# Reshaping a nanobody against a fish THD domain-containing protein

A binder at this site faces a mixed chemical problem. Hydrophobic side chains on the target's strands and loops lie among acidic and basic ones, so covering the greasy surface risks burying a charge without a partner. The target was a THD domain-containing protein from teleost fish, possibly a single domain of it, and the binder was a 116-residue nanobody.

Target sequence: MLSSAASALLNVVLYSQVLFKSPSTVMGYIIQSWGSTNPETASTELLRCLQEMPDETPANSCYTAGIVQLHQGDELELVIPYRPQALVSMDADSTFFGVLQLN

Starting nanobody: EVQLVESGGGQVETGGSLRLSCQASGSTSSISYYAWFRQRPGKEREFVATIEDFDGLPTYGSSVKGRFTISRDNAKSTVYLQMNSLKPEDTAVYYCYAYRRGRSSWGQGTQVTVSS

Modelled complex:
């Protein structure tokens, strides 16, 4: 009767914003999770944010939020794709990532 | 961790073509992106091309756009750089790069020499 131990399921609100300053036409990021028990496990994409960048003053913020299910011990990662000369505002009111557990 | 091994470098005449390969091994699932960088003689390492899962579109450095093409084969954990219309200024050591789970990995590099 022994099955593998089940990790607790967590309902989590994720919210994030990145302020981009970039000459690219589209900027964005993904939020993904990594399972805690096997380093060879593929990541799971949870949320994605895309924004068009203005031609003349290339600054725009990319905000996204959602409710996701995670297992206890999962890791979260916000990944910004590499772009040459891309800049991110490091001001905390402009670029932030938050996690709120519902259960 | 990810190990990267480049191959396909060599000597070629101006206007010629070469195809570089980079074989990834180790923890290769969900590599967020691959890139190619190069270091020309006497210069700092510079960006050449990147490919990622985010929007599926590659990005190129301005000096190689239109001439170089990056691609990946996830089943073989391999990334390629097709280099066409080569110029002497493309002579450099080319490095493969991968980003996974907050960590960067670099290959040892492969020499490309373009003779006039």
């Amino acid at each position: 009767m022994l099955s593998s131990a089940a990790s607790a399921l967590l309902n989590v609100v994720l919210y994030s914003q990145v302020l981009f300053k970039s000459p690219s036409t589209v900027m964005g990021y993904i939020i993904q999770s990594w399972g805690s028990t096997n380093p060879e496990t593929a990541s799971t994409e949870l949320l994605r944010c895309l924004q068009e960048m203005p031609d003349e003053t290339p600054a725009n913020s990319c905000y996204t939020a959602g409710i996701v299910q995670l297992h206890q011990g999962d890791e979260l990662e916000l990944v910004i794709p590499y772009r040459p000369q891309a800049l991110v505002s490091m001001d905390a009111d402009s670029t932030f990532f938050g996690v709120l557990q519902l259960n | 961790e990810v190990q990267l091994v480049e191959s396909g470098g060599g000597q070629v005449e101006t206007g010629g073509s070469l195809r570089l390969s980079c074989q990834a091994s180790g923890s290769t699932s969900s590599i967020s992106y691959y890139a190619w960088f190069r270091q020309r003689p006497g210069k700092e390492r510079e960006f050449v091309a990147t490919i990622e899962d985010f929007d599926g579109l590659p990005t190129y450095g301005s000096s190689v756009k239109g001439r170089f093409t990056i691609s990946r084969d996830n089943a073989k954990s391999t990334v390629y750089l097709q280099m066409n219309s080569l110029k002497p200024e493309d002579t450099a050591v080319y490095y493969c790069y991968a980003y996974r789970r907050g960590r960067s990995s670099w290959g040892q590099g492969t020499q490309v020499t373009v003779s006039s």

Every structure and binding outcome here came from computation, not from experiment. Residues are numbered sequentially along each chain, not by an antibody scheme, and CDR1, CDR2 and CDR3 are the nanobody's binding loops. Each candidate was made from the running best, initially the starting nanobody, and replaced it only if predicted to be better.

## 1. D55R

Asp55, in the binder's CDR2, formed a salt bridge with target Arg83. The predicted outcome for D55R, compared with the running best, was a loss. No reliable pose emerged. In this setting, replacing an attractive charge pair with a repulsive one was the likely cost.

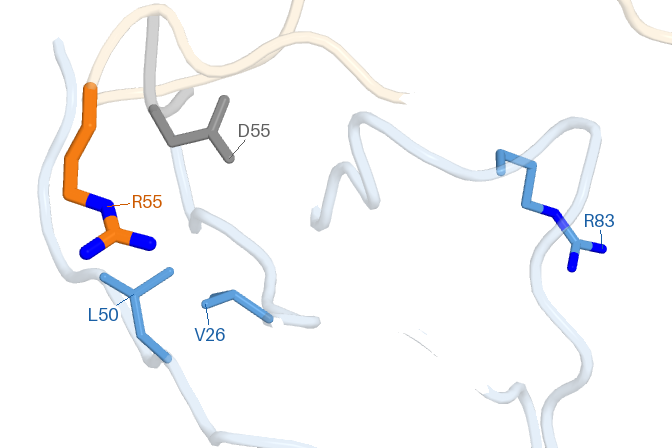
D55R near target Val26, Leu50 and Arg83, with the old side chain gray, the new one orange and target residues blue. Dashes in these pictures mark polar contacts in a single prediction; the text goes by what most predictions agree on, which may be fewer bonds.

## 2. R101G

Arg101 in CDR3 lay against target Trp34, hydrogen-bonded to the backbone of Gly35 and formed a salt bridge with Glu75. The binder bearing R101G was predicted to engage the target far less tightly than the running best. It could not be placed with confidence, probably because glycine has no side chain to do any of these jobs.

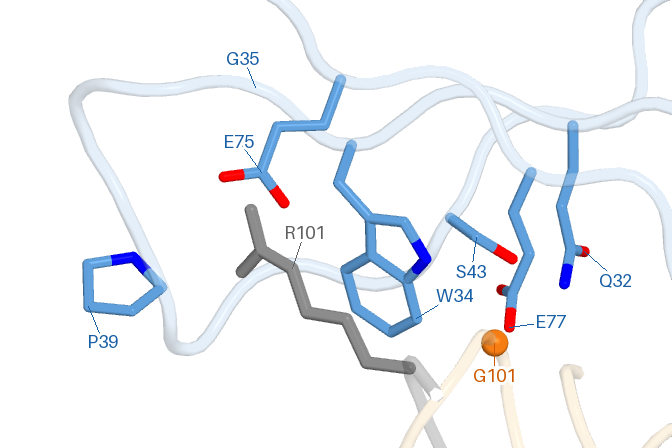
R101G, with target residues including Trp34, Gly35 and Glu75.

## 3. S30T

Ser30 in CDR1 nestled against target Trp34, Ala42 and Ser43, hydrogen-bonding to both the backbone and side chain of Ser43. Adding S30T was expected to make binding much weaker. The pose became uncertain. Threonine keeps the hydroxyl, so its extra methyl group may simply not have fitted.

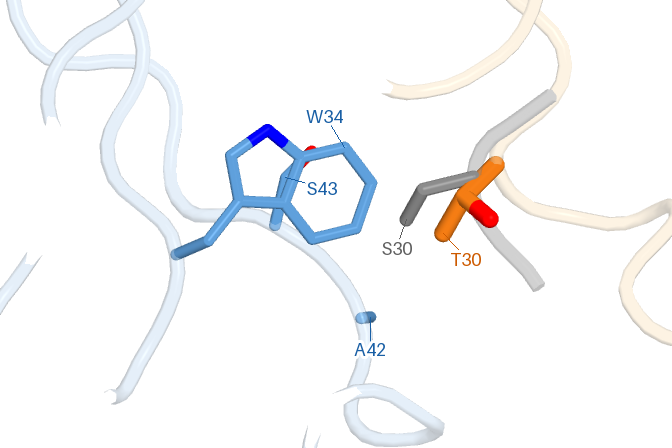
S30T beside target Trp34, Ala42 and Ser43.

## 4. G26T+S27L+D53Y+Y99L

In CDR1, Gly26 grazed target Glu40 and Ser27 hydrogen-bonded to it. Asp53 in CDR2 brushed target Arg48, and Tyr99 in CDR3 hydrogen-bonded to target Glu77. The computed outcome for the set was a large loss, with no dependable pose. The leucines could not supply the former hydrogen bonds, but no single change could be blamed.

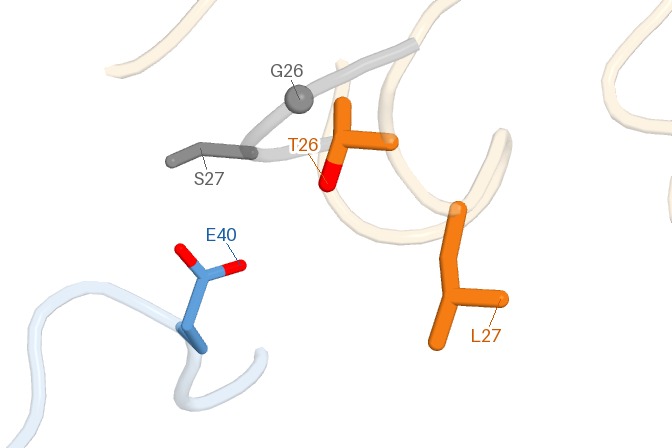
S27L and G26T near target Glu40, with the variant laid onto the earlier pose.

## 5. Y99A

This candidate changed only Tyr99, the binder's hydrogen-bond partner for target Glu77. With Y99A, the binder was predicted to hold the target far less tightly. Its placement was unresolved. Alanine lacks both the hydroxyl and the ring that positions it, and either could have mattered.

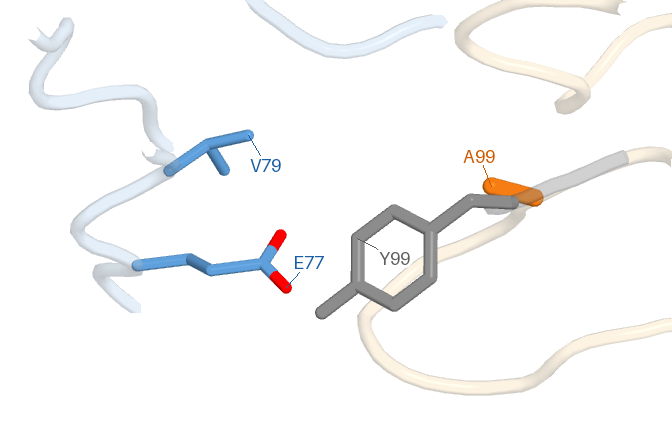
Y99A near target Glu77 and Val79.

## 6. R101K

Lysine kept the positive charge of binder Arg101, which contacted target Trp34, Gly35 and Glu75. R101K was expected to weaken binding, and it gave no trustworthy pose. The penalty was milder than with glycine, suggesting that charge helped but that arginine's flat, hydrogen-bonding guanidinium group offered something more.

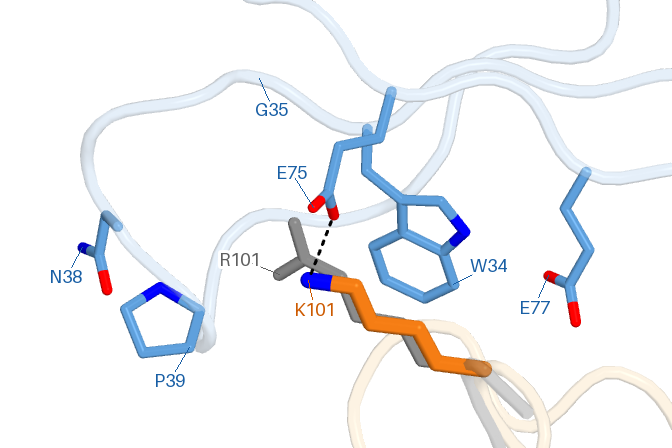
R101K, with target residues including Trp34, Gly35 and Glu75.

## 7. S29A+E52D+D55R+L57T

Ser29 in CDR1 touched target Ala42 and hydrogen-bonded to the backbone of Glu40. In CDR2, Glu52 rested on target Pro81, Glu52 and Asp55 both paired with target Arg83, and Leu57 had no steady contact. The predicted outcome was a gain, and this candidate became the running best.

Ala29 kept only the Ala42 contact, Asp52 preserved the interactions of Glu52, and Thr57 still had no steady partner. Arg55 packed against target Val26 and Arg83 despite the like charge, while binder framework residue Phe37 gained contact with target Tyr82. Since D55R alone had fared worse, its effect evidently depended on the accompanying changes, though none could be credited individually.

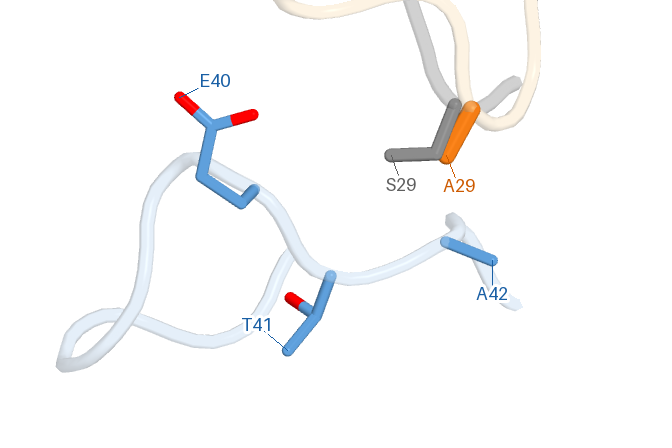
S29A beside target Glu40, Thr41 and Ala42.

## 8. T59R

Thr59 in CDR2 now hydrogen-bonded to target Arg83 and lay against both Arg83 and Pro84. The binder bearing T59R was modelled as engaging far less tightly than the running best. No convincing pose was found. A long cation probably suited this spot beside the target's arginine in neither size nor charge.

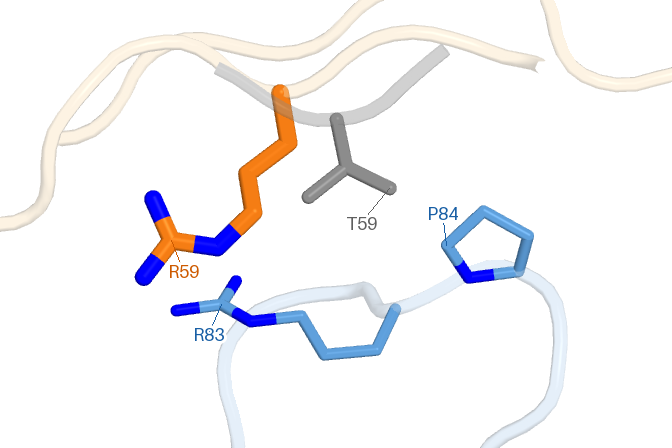
T59R near target Arg83 and Pro84.

## 9. S27R

Binder Ser27 still hydrogen-bonded to target Glu40. Adding S27R was predicted to make binding much weaker, and it left the pose in doubt. Arginine might have paired with the glutamate, but a nearby opposite charge does not guarantee workable geometry. Serine's short reach may have suited this contact better.

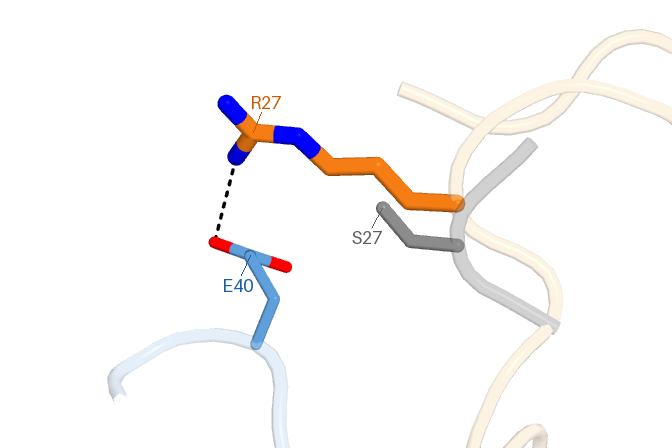
S27R near target Glu40.

## 10. G26E+S27G+D52Q+G102Q

Binder Gly26 and Ser27 met target Glu40 as before, and Asp52 touched target Pro81 and paired with Arg83. The backbone of Gly102 in CDR3 hydrogen-bonded to target Glu77. The computed outcome was a large loss, without a credible pose. Placing an acid near Glu40, deleting a hydroxyl and neutralizing a salt-bridge partner could each have contributed.

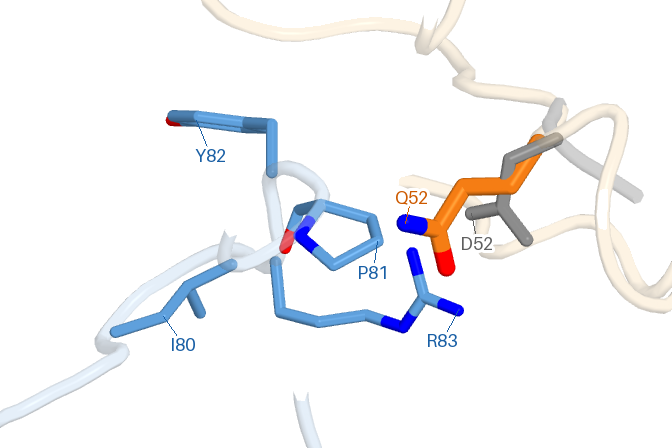
D52Q near target Pro81 and Arg83, with the variant laid onto the earlier pose.

## 11. G26N+S32A+Y33K+T50V

Tyr33 in CDR1 packed against target Pro81 and Tyr82. The other binder residues made only glancing contacts: Gly26 with target Glu40, Ser32 with Gln32 and Val79, and Thr50 with Tyr82 and Arg83. This candidate was predicted to engage far less tightly, and its position could not be settled. Trading an aromatic ring for a charge was a plausible cause, but was never tested alone.

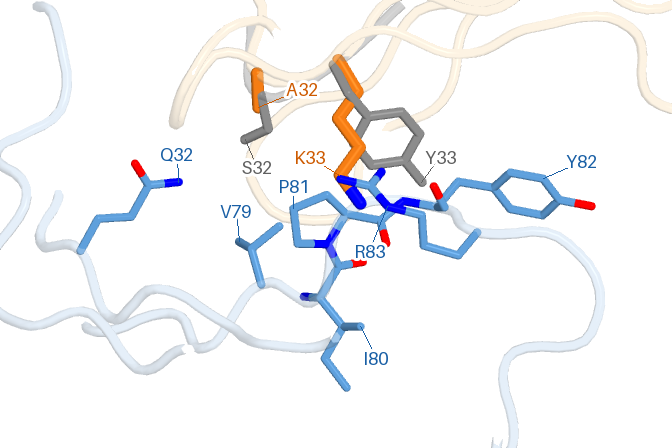
Y33K and S32A near target Gln32, Val79, Pro81 and Tyr82, with the variant laid onto the earlier pose.

## 12. T50A

Thr50 in CDR2 only skimmed target Tyr82 and Arg83. T50A was expected to make binding weaker. Ala50 retained a faint contact with Tyr82, and elsewhere binder Tyr99 lost its packing against target Val79. Threonine may have supported the surrounding binder surface, since its direct contacts explained little.

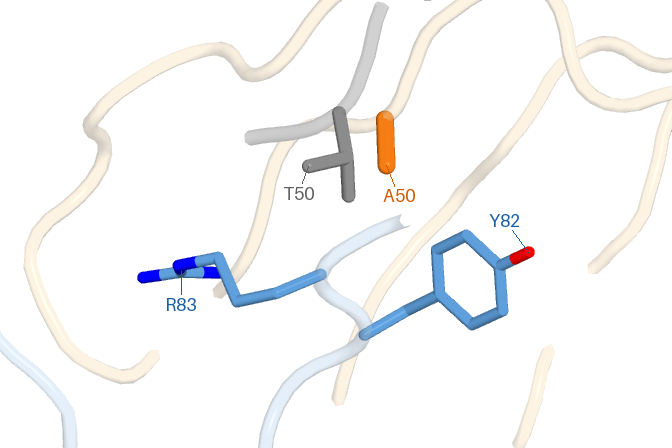
T50A beside target Tyr82 and Arg83.

## 13. S27K+F54Y+T59W+R101L

Phe54 in CDR2 sat among target Gly28, Tyr29, Ile30, Arg48, Leu50 and Pro81, with a backbone hydrogen bond to Arg48. Binder Ser27 contacted target Glu40, Thr59 met Arg83 and Pro84, and Arg101 met Trp34, Gly35 and Glu75. The predicted outcome was a large loss, with no reliable pose. Three of these positions had already resisted single changes, so the result said little about tyrosine at 54.

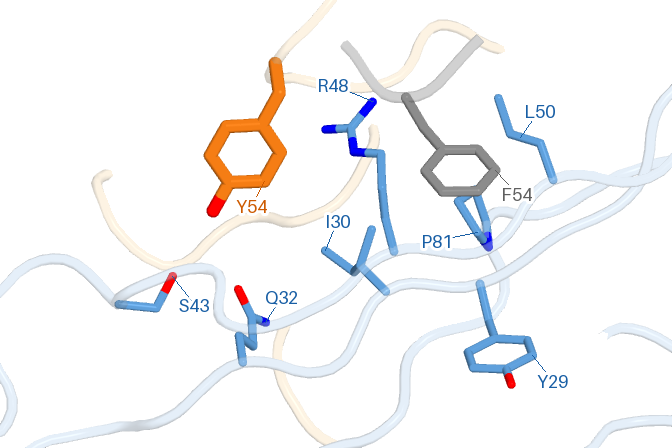
F54Y near target Tyr29, Ile30, Arg48, Leu50 and Pro81, with the variant laid onto the earlier pose.

## 14. S32T

Ser32 in CDR1 lightly touched target Gln32 and Val79. The binder bearing S32T was predicted to engage more tightly and became the running best.

Thr32 hydrogen-bonded to target Gln32 and packed against Val79, so its hydroxyl and methyl apparently each found a suitable neighbor. The pose also shifted. Binder Tyr33, Phe37 and Phe47 gained contacts with target Val79, Pro84 and Arg83, respectively. Binder Ala29 and Ser30 left target Ala42, and Ser30 lost its bond to the Ser43 backbone.

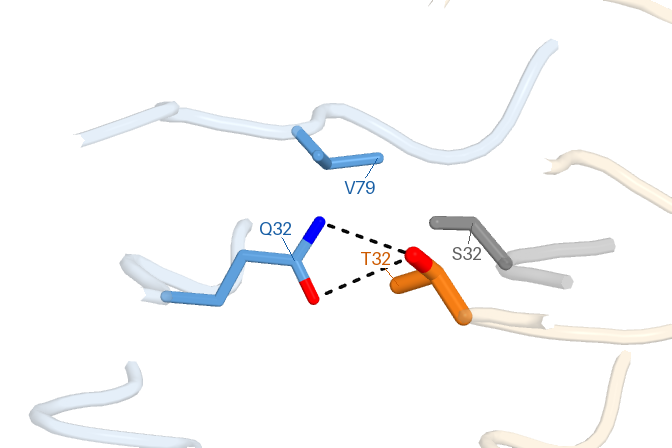
S32T beside target Gln32 and Val79.

## 15. G102R

In the shifted pose, binder Gly102 only grazed target Glu77. Adding G102R was expected to leave binding about the same, so it was not kept.

Arg102 lay against target Trp34 and paired with Glu75, but binder Arg101 lost its own Glu75 bridge and gained hydrogen bonds to target Ser43 and the Thr41 backbone. Binder Ser30 lost contact with target Trp34, while Thr32 gained packing against Gln32. The new arginine seemed mostly to take over existing interactions.

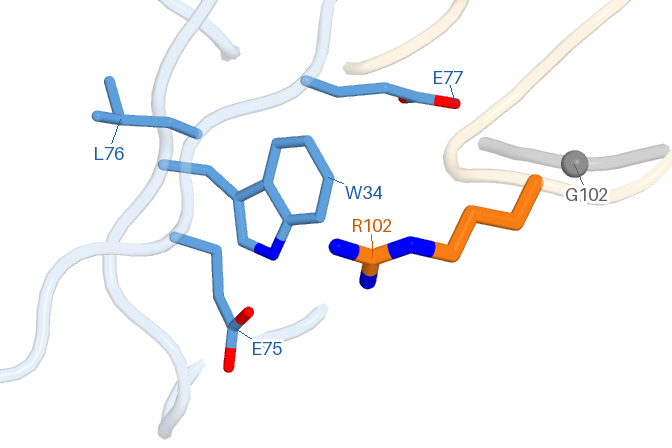
G102R near target Trp34, Glu75 and Glu77.

## 16. D53T

Asp53 in CDR2 had no steady target contact by this stage. The computed outcome for D53T was a wash, and the running best stood. Thr53 also lacked a steady partner, which probably explained the indifference, although binder Thr32 picked up packing against target Gln32.

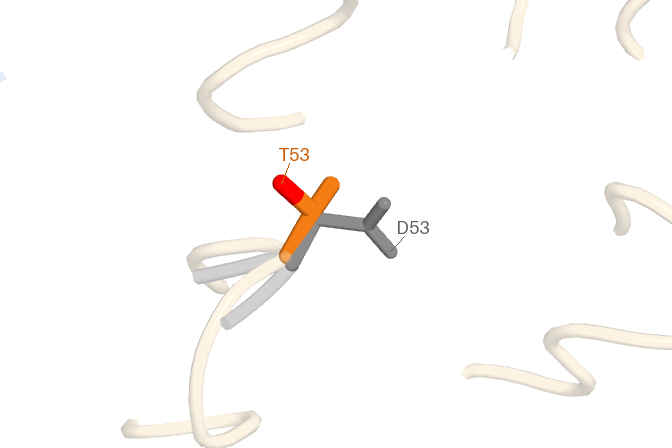
D53T, with no target residue close enough to be drawn.

## 17. T28V+R55D+T57I+P58T

Binder Arg55 now paired with target Glu45 while lying against the like-charged Arg48, to which binder Thr57 hydrogen-bonded. Thr28 in CDR1 and Pro58 in CDR2 had no steady contacts. This candidate was predicted to engage less tightly than the running best.

Asp55 paired with target Arg48 but sat near Glu45, exchanging one repulsion for another. Ile57 touched target Leu50 in place of the hydrogen bond, and Val28 and Thr58 stayed unengaged. Binder Ser30 regained contacts with target Ala42 and Ser43, but binder Tyr33, Phe47 and Asp52 lost packing against target Val79, Arg83 and Ile30, respectively. These losses may have outweighed the gains.

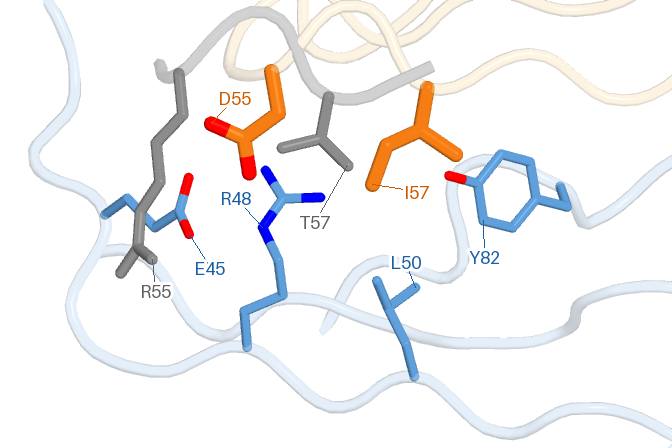
R55D and T57I near target Glu45, Arg48 and Leu50.

## 18. R55F

Binder Arg55 remained between attraction to target Glu45 and repulsion from Arg48. Adding R55F was predicted to make binding tighter, and this became the running best.

The pose shifted, and Phe55 packed against target Val26, Met27, Leu50, Pro81 and Arg83. A neutral ring probably suited this largely hydrophobic patch while avoiding charge conflicts. Binder Ala29 and Ser30 returned to target Ala42, and Ser30 recovered its bond to the Ser43 backbone. In exchange, binder Thr32 lost its bond to target Gln32, Tyr33 left Val79, and Phe37 left Pro84.

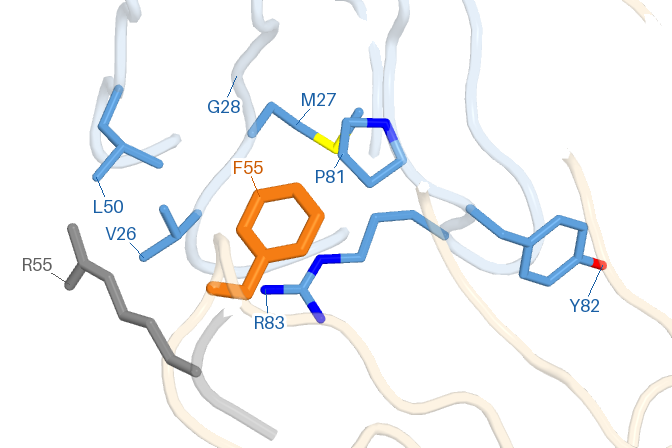
R55F near target Val26, Met27, Leu50, Pro81 and Arg83, with the old binder laid onto the new pose.

## 19. Y33R+F55R+Y99G+R101K

Binder Tyr33 rested on target Pro81 and Tyr82, Phe55 covered the patch around target Val26 and Leu50, and Tyr99 contacted target Glu77 and Val79. Binder Arg101 met target Trp34, Glu75 and the Ser36 backbone. The predicted outcome was a large loss, with no dependable pose. Removing three aromatic rings and the guanidinium at 101 probably stripped away too much, though their shares could not be separated.

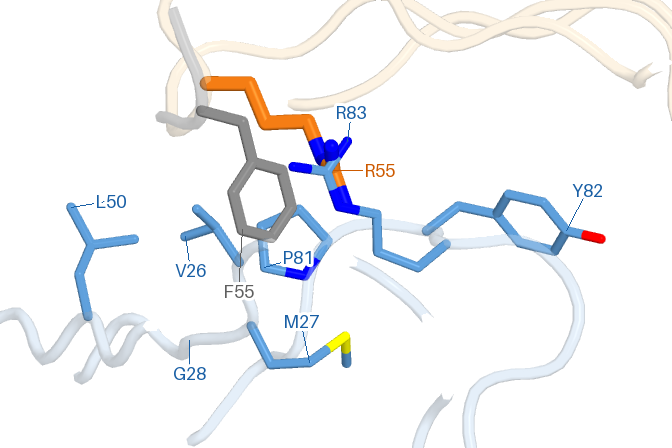
F55R near target Val26, Met27, Leu50, Pro81 and Arg83, with the variant laid onto the earlier pose.

## What this target wants from a binder

The best design was candidate 18, carrying S29A+S32T+E52D+D55F+L57T relative to the start. It had a confidently modelled interface and was predicted to bind far better than the starting nanobody.

Final nanobody: EVQLVESGGGQVETGGSLRLSCQASGSTASITYYAWFRQRPGKEREFVATIDDFFGTPTYGSSVKGRFTISRDNAKSTVYLQMNSLKPEDTAVYYCYAYRRGRSSWGQGTQVTVSS

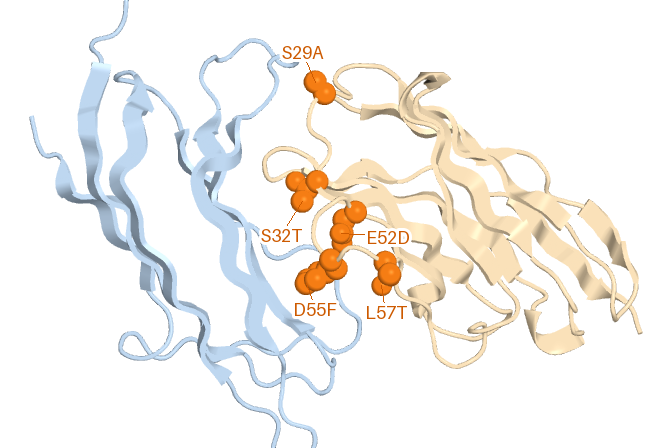
The final complex, with the target pale blue, the binder pale orange and side chains that differ from the start as orange spheres.

The predictions favored aromatic cover for the target's hydrophobic surface. Binder Phe54 and Phe55 occupied the region around target Val26, Ile30, Leu50 and Pro81, while binder Tyr33, Phe37 and Phe47 gathered around target Tyr82. Of these, only position 55 was changed alone, and there phenylalanine outdid arginine.

In CDR3, they favored arginine at 101 for target Trp34 and Glu75, and tyrosine at 99 for target Glu77 and Val79. Binder Arg100 also lay against Trp34 but went untested. Elsewhere they favored small hydroxyl-bearing residues matched to their space: serine at 27 and 30 along the target loop from Pro39 to Ser43, threonine at 32 against target Val79, and threonine at 50 and 59 beside target Tyr82 to Pro84.

The predictions argued against trimming the side chains at 50, 99 or 101, substituting lysine at 101, enlarging Ser30, or putting arginine at 27 or 59. An added arginine at 102, which largely took over a neighbor's contacts, brought no predicted benefit.